Interviewer: How does a small protein hold on to a surface where exposed hydrocarbon lies among charges of both signs? That is the problem posed by this site on a DnaD N-terminal domain-containing protein from Gemella.

The target is: MININTNGLLIDTDFLMNYKKHNLSGEEALFLLQINYLTEQGKKLFSVNSFSAALDMTENEVFDKLNILLRKEVIKLSKDNRIYFTIFSNEGYYSLRELLKLVERVSSKVMTSKEIDIVTSWFDKKYTKAEIDEALSISTNINYVNGILNNKSIKEQNINYESDDNLGYDWFGR

The starting 76-residue minibinder is: SSERDRELMALLREIARAILRGESLAPFGERADALVERDGRNDAEFRRIVREYGLDPDEVYIAILKVRAEAEKAAQ

Here is the predicted structure of the unmutated complex.
Amino acid sequence: MININTNGLLIDTDFLMNYKKHNLSGEEALFLLQINYLTEQGKKLFSVNSFSAALDMTENEVFDKLNILLRKEVIKLSKDNRIYFTIFSNEGYYSLRELLKLVERVSSKVMTSKEIDIVTSWFDKKYTKAEIDEALSISTNINYVNGILNNKSIKEQNINYESDDNLGYDWFGR
Amino acid sequence: SSERDRELMALLREIARAILRGESLAPFGERADALVERDGRNDAEFRRIVREYGLDPDEVYIAILKVRAEAEKAAQ
Repeated sequence: MININTNGLLIDTDFLMNYKKHNLSGEEALFLLQINYLTEQGKKLFSVNSFSAALDMTENEVFDKLNILLRKEVIKLSKDNRIYFTIFSNEGYYSLRELLKLVERVSSKVMTSKEIDIVTSWFDKKYTKAEIDEALSISTNINYVNGILNNKSIKEQNINYESDDNLGYDWFGR
Repeated sequence: SSERDRELMALLREIARAILRGESLAPFGERADALVERDGRNDAEFRRIVREYGLDPDEVYIAILKVRAEAEKAAQ
């Protein structure tokens, strides 16, 4: 979601037309969009009190709606009161540079050449921001995250396509 | 800081020229870290400079990361 002007919110067209795929009612979908806006796509810390005031709802109503969204897995909460939106993709995909910087930051190490190639393969396979962020929330180990992403791709596609080891090793062995 | 920025952009141009000539990037290993660490700057300037040399900014960034990785490995 990108806000192009100060008086509006750009809404993901796929979400707008297909929110019921996430088992959301219209009221629940609206609330999700509202808290996405109020938190600037999860960048700002939240509080139940601030949502209550902004949306003219009781704190109990805010709490109940947040729990519904958590149970339906369309958000996750961090320890520091940030909301992660699992179904909204900011721009859909990381650029390769953004992805490499993100993974280096999260893993807190200088990536080896093989690890750089692994992460680059995620970009080439067009994993979405949501998919990558979800996998990185599970583990900061690059090989483990790679297994998570590749296993999900294989199941969803039901494809006998194999990653060809020749590309990775021949390219970087020289 | 503006001198530091000029130094970093000059380093980026040196790397780009080495890539065009097919030269080893190993000599840049110790200095490459400065480009990665200071990459909080506007990405547009990095991309603009790389494109002046007809190179792909993503591929150049990968090359910089890899030369730093090799320098780290050799230092151990």

Designer: It has to cover the greasy groups while giving nearby charges partners or access to water. All structures and outcomes here are computed by a structural model, so they are plausible but unmeasured.

Interviewer: The binder's Asp58, on helix 4, rests against target Leu96. Does histidine in its place improve binding?

Designer: No, predicted binding is far worse. The variant has no reliable placement on the target, so I can only infer that the ring's bulk or the lost negative charge is responsible.

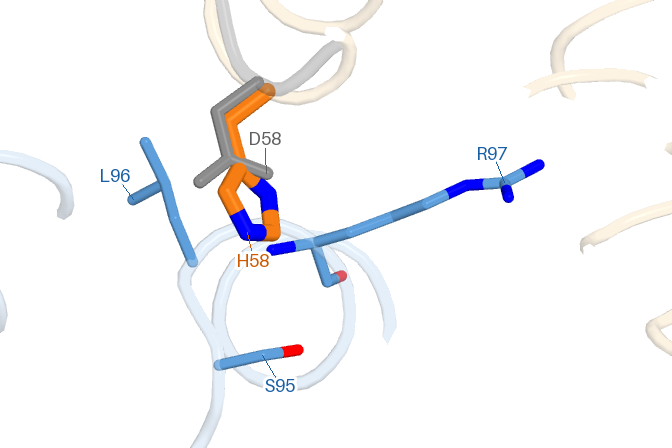
Histidine (orange) in place of binder Asp58 (gray), overlaid on the earlier pose, with target Ser95, Leu96 and Arg97 in blue. Dashes in these pictures mark polar contacts in a single prediction; only those that persist from model to model count as bonds in the text.

Interviewer: On helix 2, binder Asp39 forms salt bridges with target Arg97 and Lys101. How would binding shift with isoleucine there?

Designer: It would probably strengthen, and this becomes the working design. A backbone hydrogen bond to Arg97 replaces those bridges. Binder Phe46 and Tyr61 lose touch with target Arg97 and Lys101 respectively, while binder Asp56 pairs with target Lys76. The benefit may come from that rearrangement.

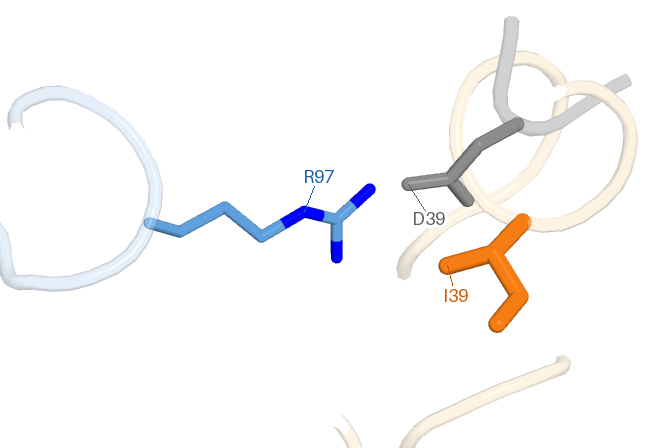
Isoleucine in place of binder Asp39 near target Arg97, with the old binder overlaid on the new pose.

Interviewer: Binder Arg68, on helix 4, pairs with target Glu104 and touches Val110. How does glycine in its place look?

Designer: Very poor; predicted binding deteriorates sharply. No dependable complex emerges. Glycine removes the side chain behind both contacts and may also loosen the helix.

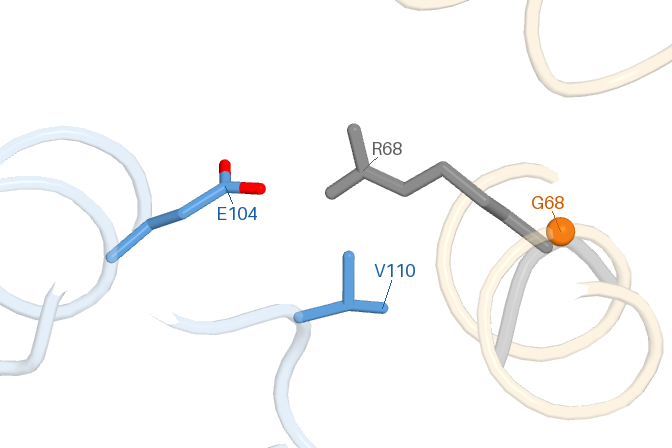
Glycine in place of binder Arg68, overlaid on the earlier pose, with target Glu104 and Val110.

Interviewer: With glutamate in place of binder Asp58, beside target Leu96, does the variant bind more tightly than the working design?

Designer: No, less tightly, by prediction. Glu58 forms a salt bridge with target Arg97, but binder Asp43 no longer nestles against that arginine, and binder Asp56 loses target Lys76. With charge preserved, the extra length seems to be the trouble.

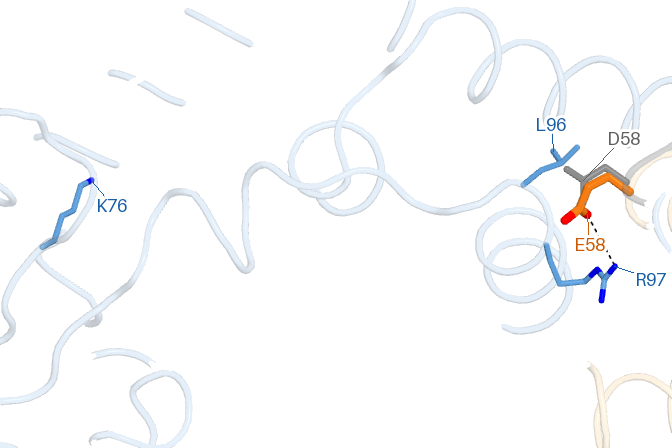
Glutamate in place of binder Asp58, with target Lys76, Leu96 and Arg97.

Interviewer: Binder Leu65, on helix 4, lies against target Leu100. Can you tell me whether valine there improves or worsens binding?

Designer: It is expected to worsen it greatly. The binder finds no convincing position. Shorter, beta-branched valine probably fits Leu100 less well, and it is generally less comfortable in helices.

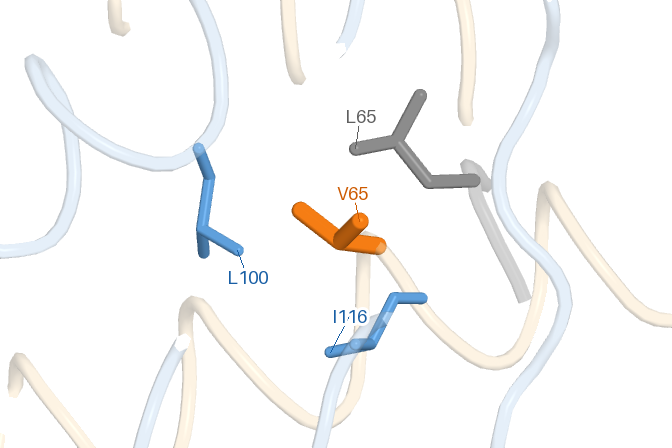
Valine in place of binder Leu65, with target Leu100 and Ile116.

Interviewer: Is phenylalanine in place of binder Asp58, the neighbor of target Leu96, predicted to strengthen or weaken binding?

Designer: To weaken it severely, leaving the pose uncertain. Histidine, glutamate and phenylalanine all trail aspartate, suggesting that this position suits a short acid despite the leucine nearby.

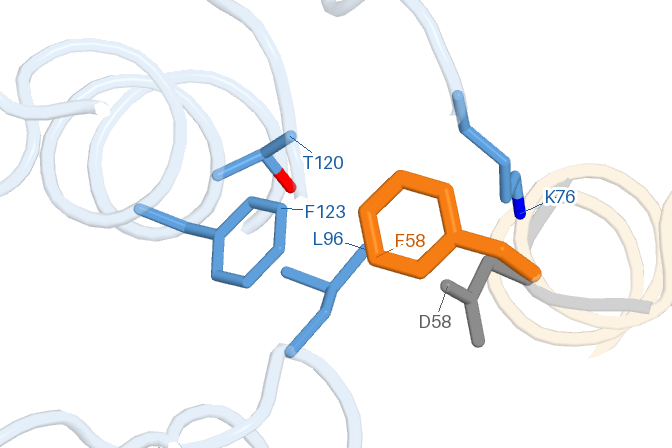
Phenylalanine in place of binder Asp58, overlaid on the earlier pose, with target Lys76, Leu96, Thr120 and Phe123.

Interviewer: On helix 3, binder Asp43 sits against target Arg97 in a salt bridge. Does glutamine there improve binding?

Designer: No, modelled binding becomes much worse, with no trustworthy pose. Glutamine can hydrogen-bond but cannot offset the arginine's charge, which probably matters here.

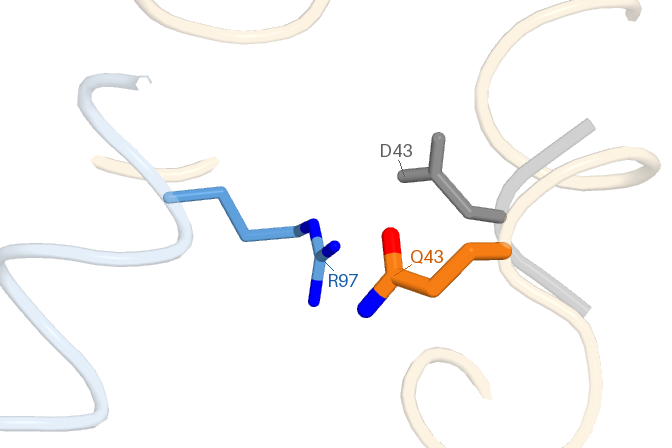
Glutamine in place of binder Asp43, with target Arg97.

Interviewer: Binder Lys66, on helix 4, touches target Ser113 and Ile116 and pairs with Asp117. How would binding shift with phenylalanine instead?

Designer: It would likely weaken a great deal. No clear docking arrangement is predicted. Lysine offers a flexible hydrocarbon stem and a positive tip, a combination the rigid, neutral ring presumably cannot replace.

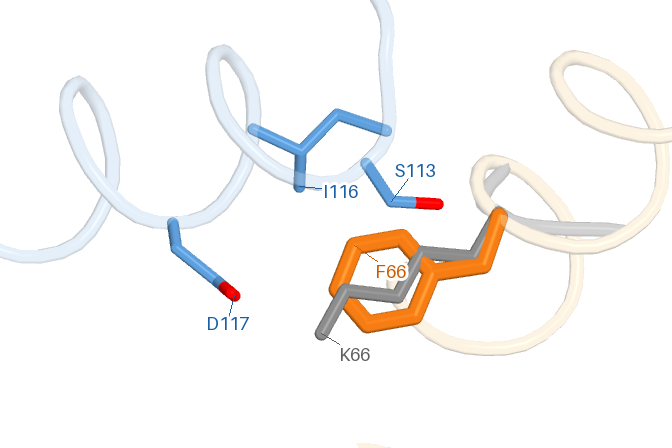
Phenylalanine in place of binder Lys66, overlaid on the earlier pose, with target Ser113, Ile116 and Asp117.

Interviewer: Binder Glu59, also on helix 4, forms a salt bridge with target Lys79. How does lysine in its place look?

Designer: Poor; computed binding deteriorates. Lys59 has no lasting target contact, and the bridge from binder Asp56 to target Lys76 also disappears. The target's lysines may repel the new positive charge.

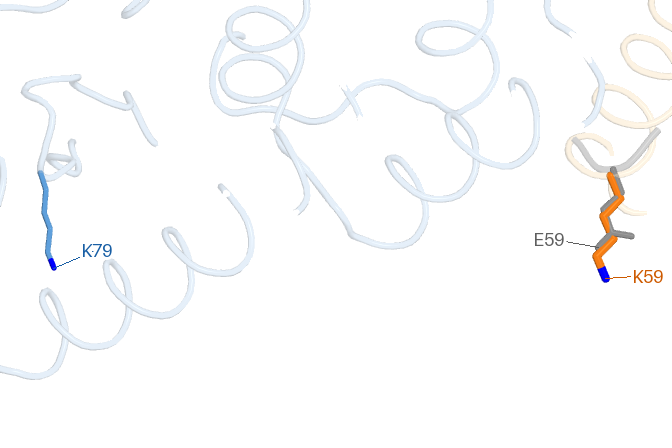
Lysine in place of binder Glu59, with target Lys79.

Interviewer: Take leucine in place of binder Lys66, which meets target Ser113, Ile116 and Asp117. Does that variant bind more tightly than the working design?

Designer: No, it is predicted to bind far less tightly. Its placement is unresolved. Leucine and phenylalanine both forfeit the salt bridge to Asp117, a likely common cause.

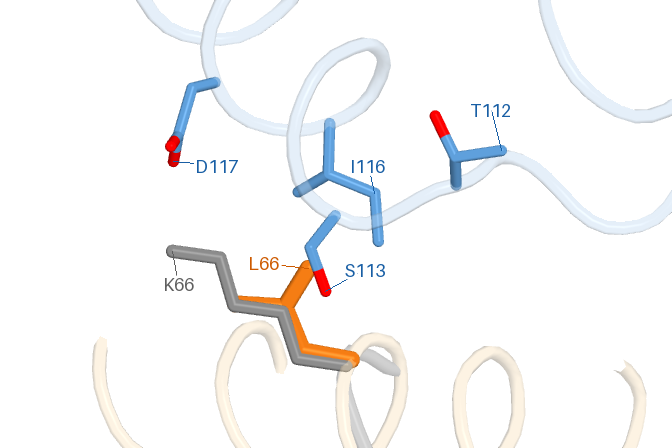
Leucine in place of binder Lys66, overlaid on the earlier pose, with target Thr112, Ser113, Ile116 and Asp117.

Interviewer: Near the end of helix 4, binder Glu72 leans on target Val110. Does tyrosine there improve or worsen binding?

Designer: It improves predicted binding, and joins Ile39 in the working design. Tyr72 touches the same valine, and its ring probably covers that nonpolar side chain better than glutamate does.

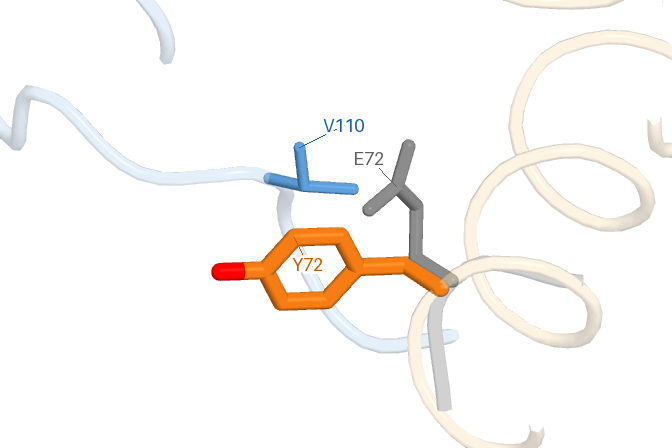
Tyrosine in place of binder Glu72, with target Val110.

Interviewer: On the same helix, binder Glu70 hydrogen-bonds to target Ser113. Is glutamine in its place predicted to strengthen or weaken binding?

Designer: To weaken it greatly. Gln70 makes no persistent target contact. The neutral amide may accept the serine's hydrogen bond less well, though that need not explain the whole loss.

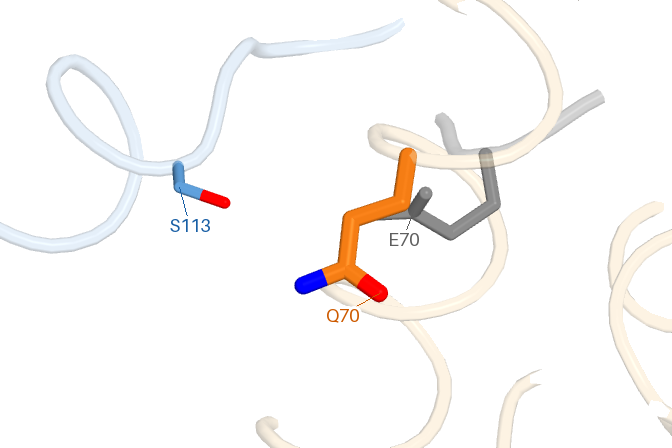
Glutamine in place of binder Glu70, with target Ser113.

Interviewer: Binder Arg47, on helix 3, has no regular partner on the target. Does glutamate there improve binding?

Designer: Yes, by prediction, and the working design takes it on. Glu47 forms a salt bridge with target Arg97, and binder Phe46 returns to that arginine. Binder Ile62 loses target Leu96, and binder Glu70 loses its bond to target Ser113, so that bond appears dispensable here. Turning likely repulsion into attraction seems to outweigh both losses.

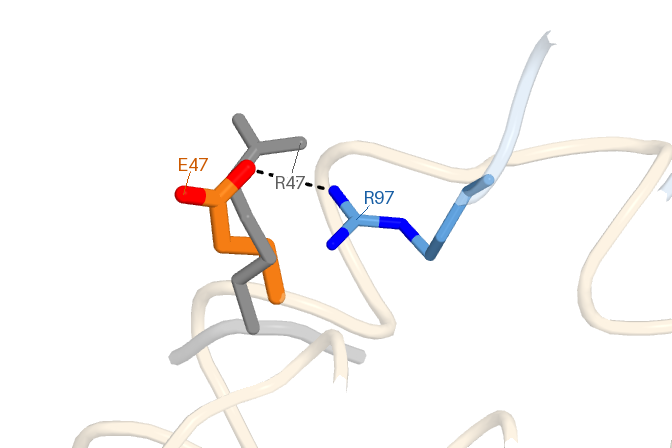
Glutamate in place of binder Arg47, with target Arg97.

Interviewer: Binder Glu52, further along helix 3, also lacks a stable target contact. How would binding shift with serine there?

Designer: It would probably not shift, so the working design keeps glutamate. Serine does not engage the target either, which may explain the indifference.

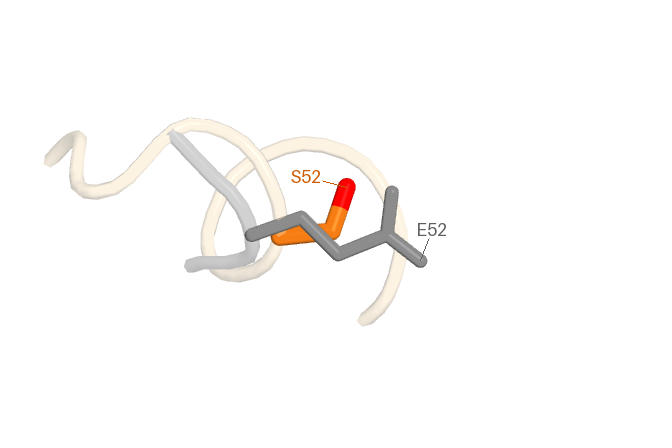
Serine in place of binder Glu52, with no target residue near enough to draw.

Interviewer: How does phenylalanine look in place of binder Leu65, which rests on target Leu100?

Designer: Very poor; expected binding falls steeply. The ring reaches target Leu100, Glu104, Met111 and Ile116. Backbone hydrogen bonds appear from binder Val36 and Ile39 to target Lys101, and from binder Gly40 to target Arg97. Yet binder Asp43 loses its salt bridge to Arg97, and binder Arg68 leaves target Val110. The bulk probably shifts the interface. Since valine also fares badly, leucine's size and shape seem important.

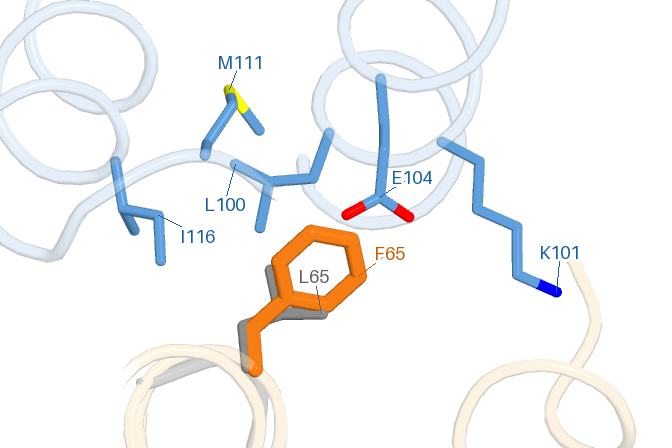
Phenylalanine in place of binder Leu65, with the old binder overlaid on the new pose beside target Leu100, Lys101, Glu104, Met111 and Ile116.

Interviewer: Which design comes out best overall?

Designer: The one with isoleucine in place of Asp39, glutamate in place of Arg47 and tyrosine in place of Glu72. Its predicted binding is far better than the start's, and its interface is modelled with confidence.

Its sequence is: SSERDRELMALLREIARAILRGESLAPFGERADALVERIGRNDAEFERIVREYGLDPDEVYIAILKVRAEAYKAAQ

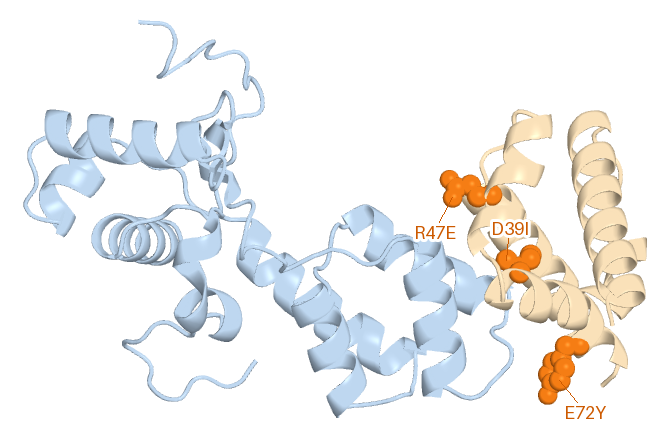
The final complex, with the target pale blue, the binder pale orange and the substituted side chains as orange spheres.

Interviewer: What does this target want from a binder?

Designer: The predictions favor acids around target Arg97, supplied by binder Asp43, Glu47 and Asp58, with Asp43 also pairing with target Lys101. They favor long, positive side chains at binder positions 66 and 68, facing target Asp117 and Glu104 respectively.

Close-fitting nonpolar contacts complete the interface. Binder Phe46 and Tyr61 lie against target Arg97, binder Tyr61 and Leu65 meet target Leu100, binder Ala69 meets target Thr112, and binder Tyr72 covers target Val110.

On the binder, the predictions prefer isoleucine to aspartate at 39. They argue against enlarging Asp58, resizing Leu65, reversing the charge of Glu59, or removing the charge at 43, 66, 68 or 70. Extra contacts alone are no sign of a better design.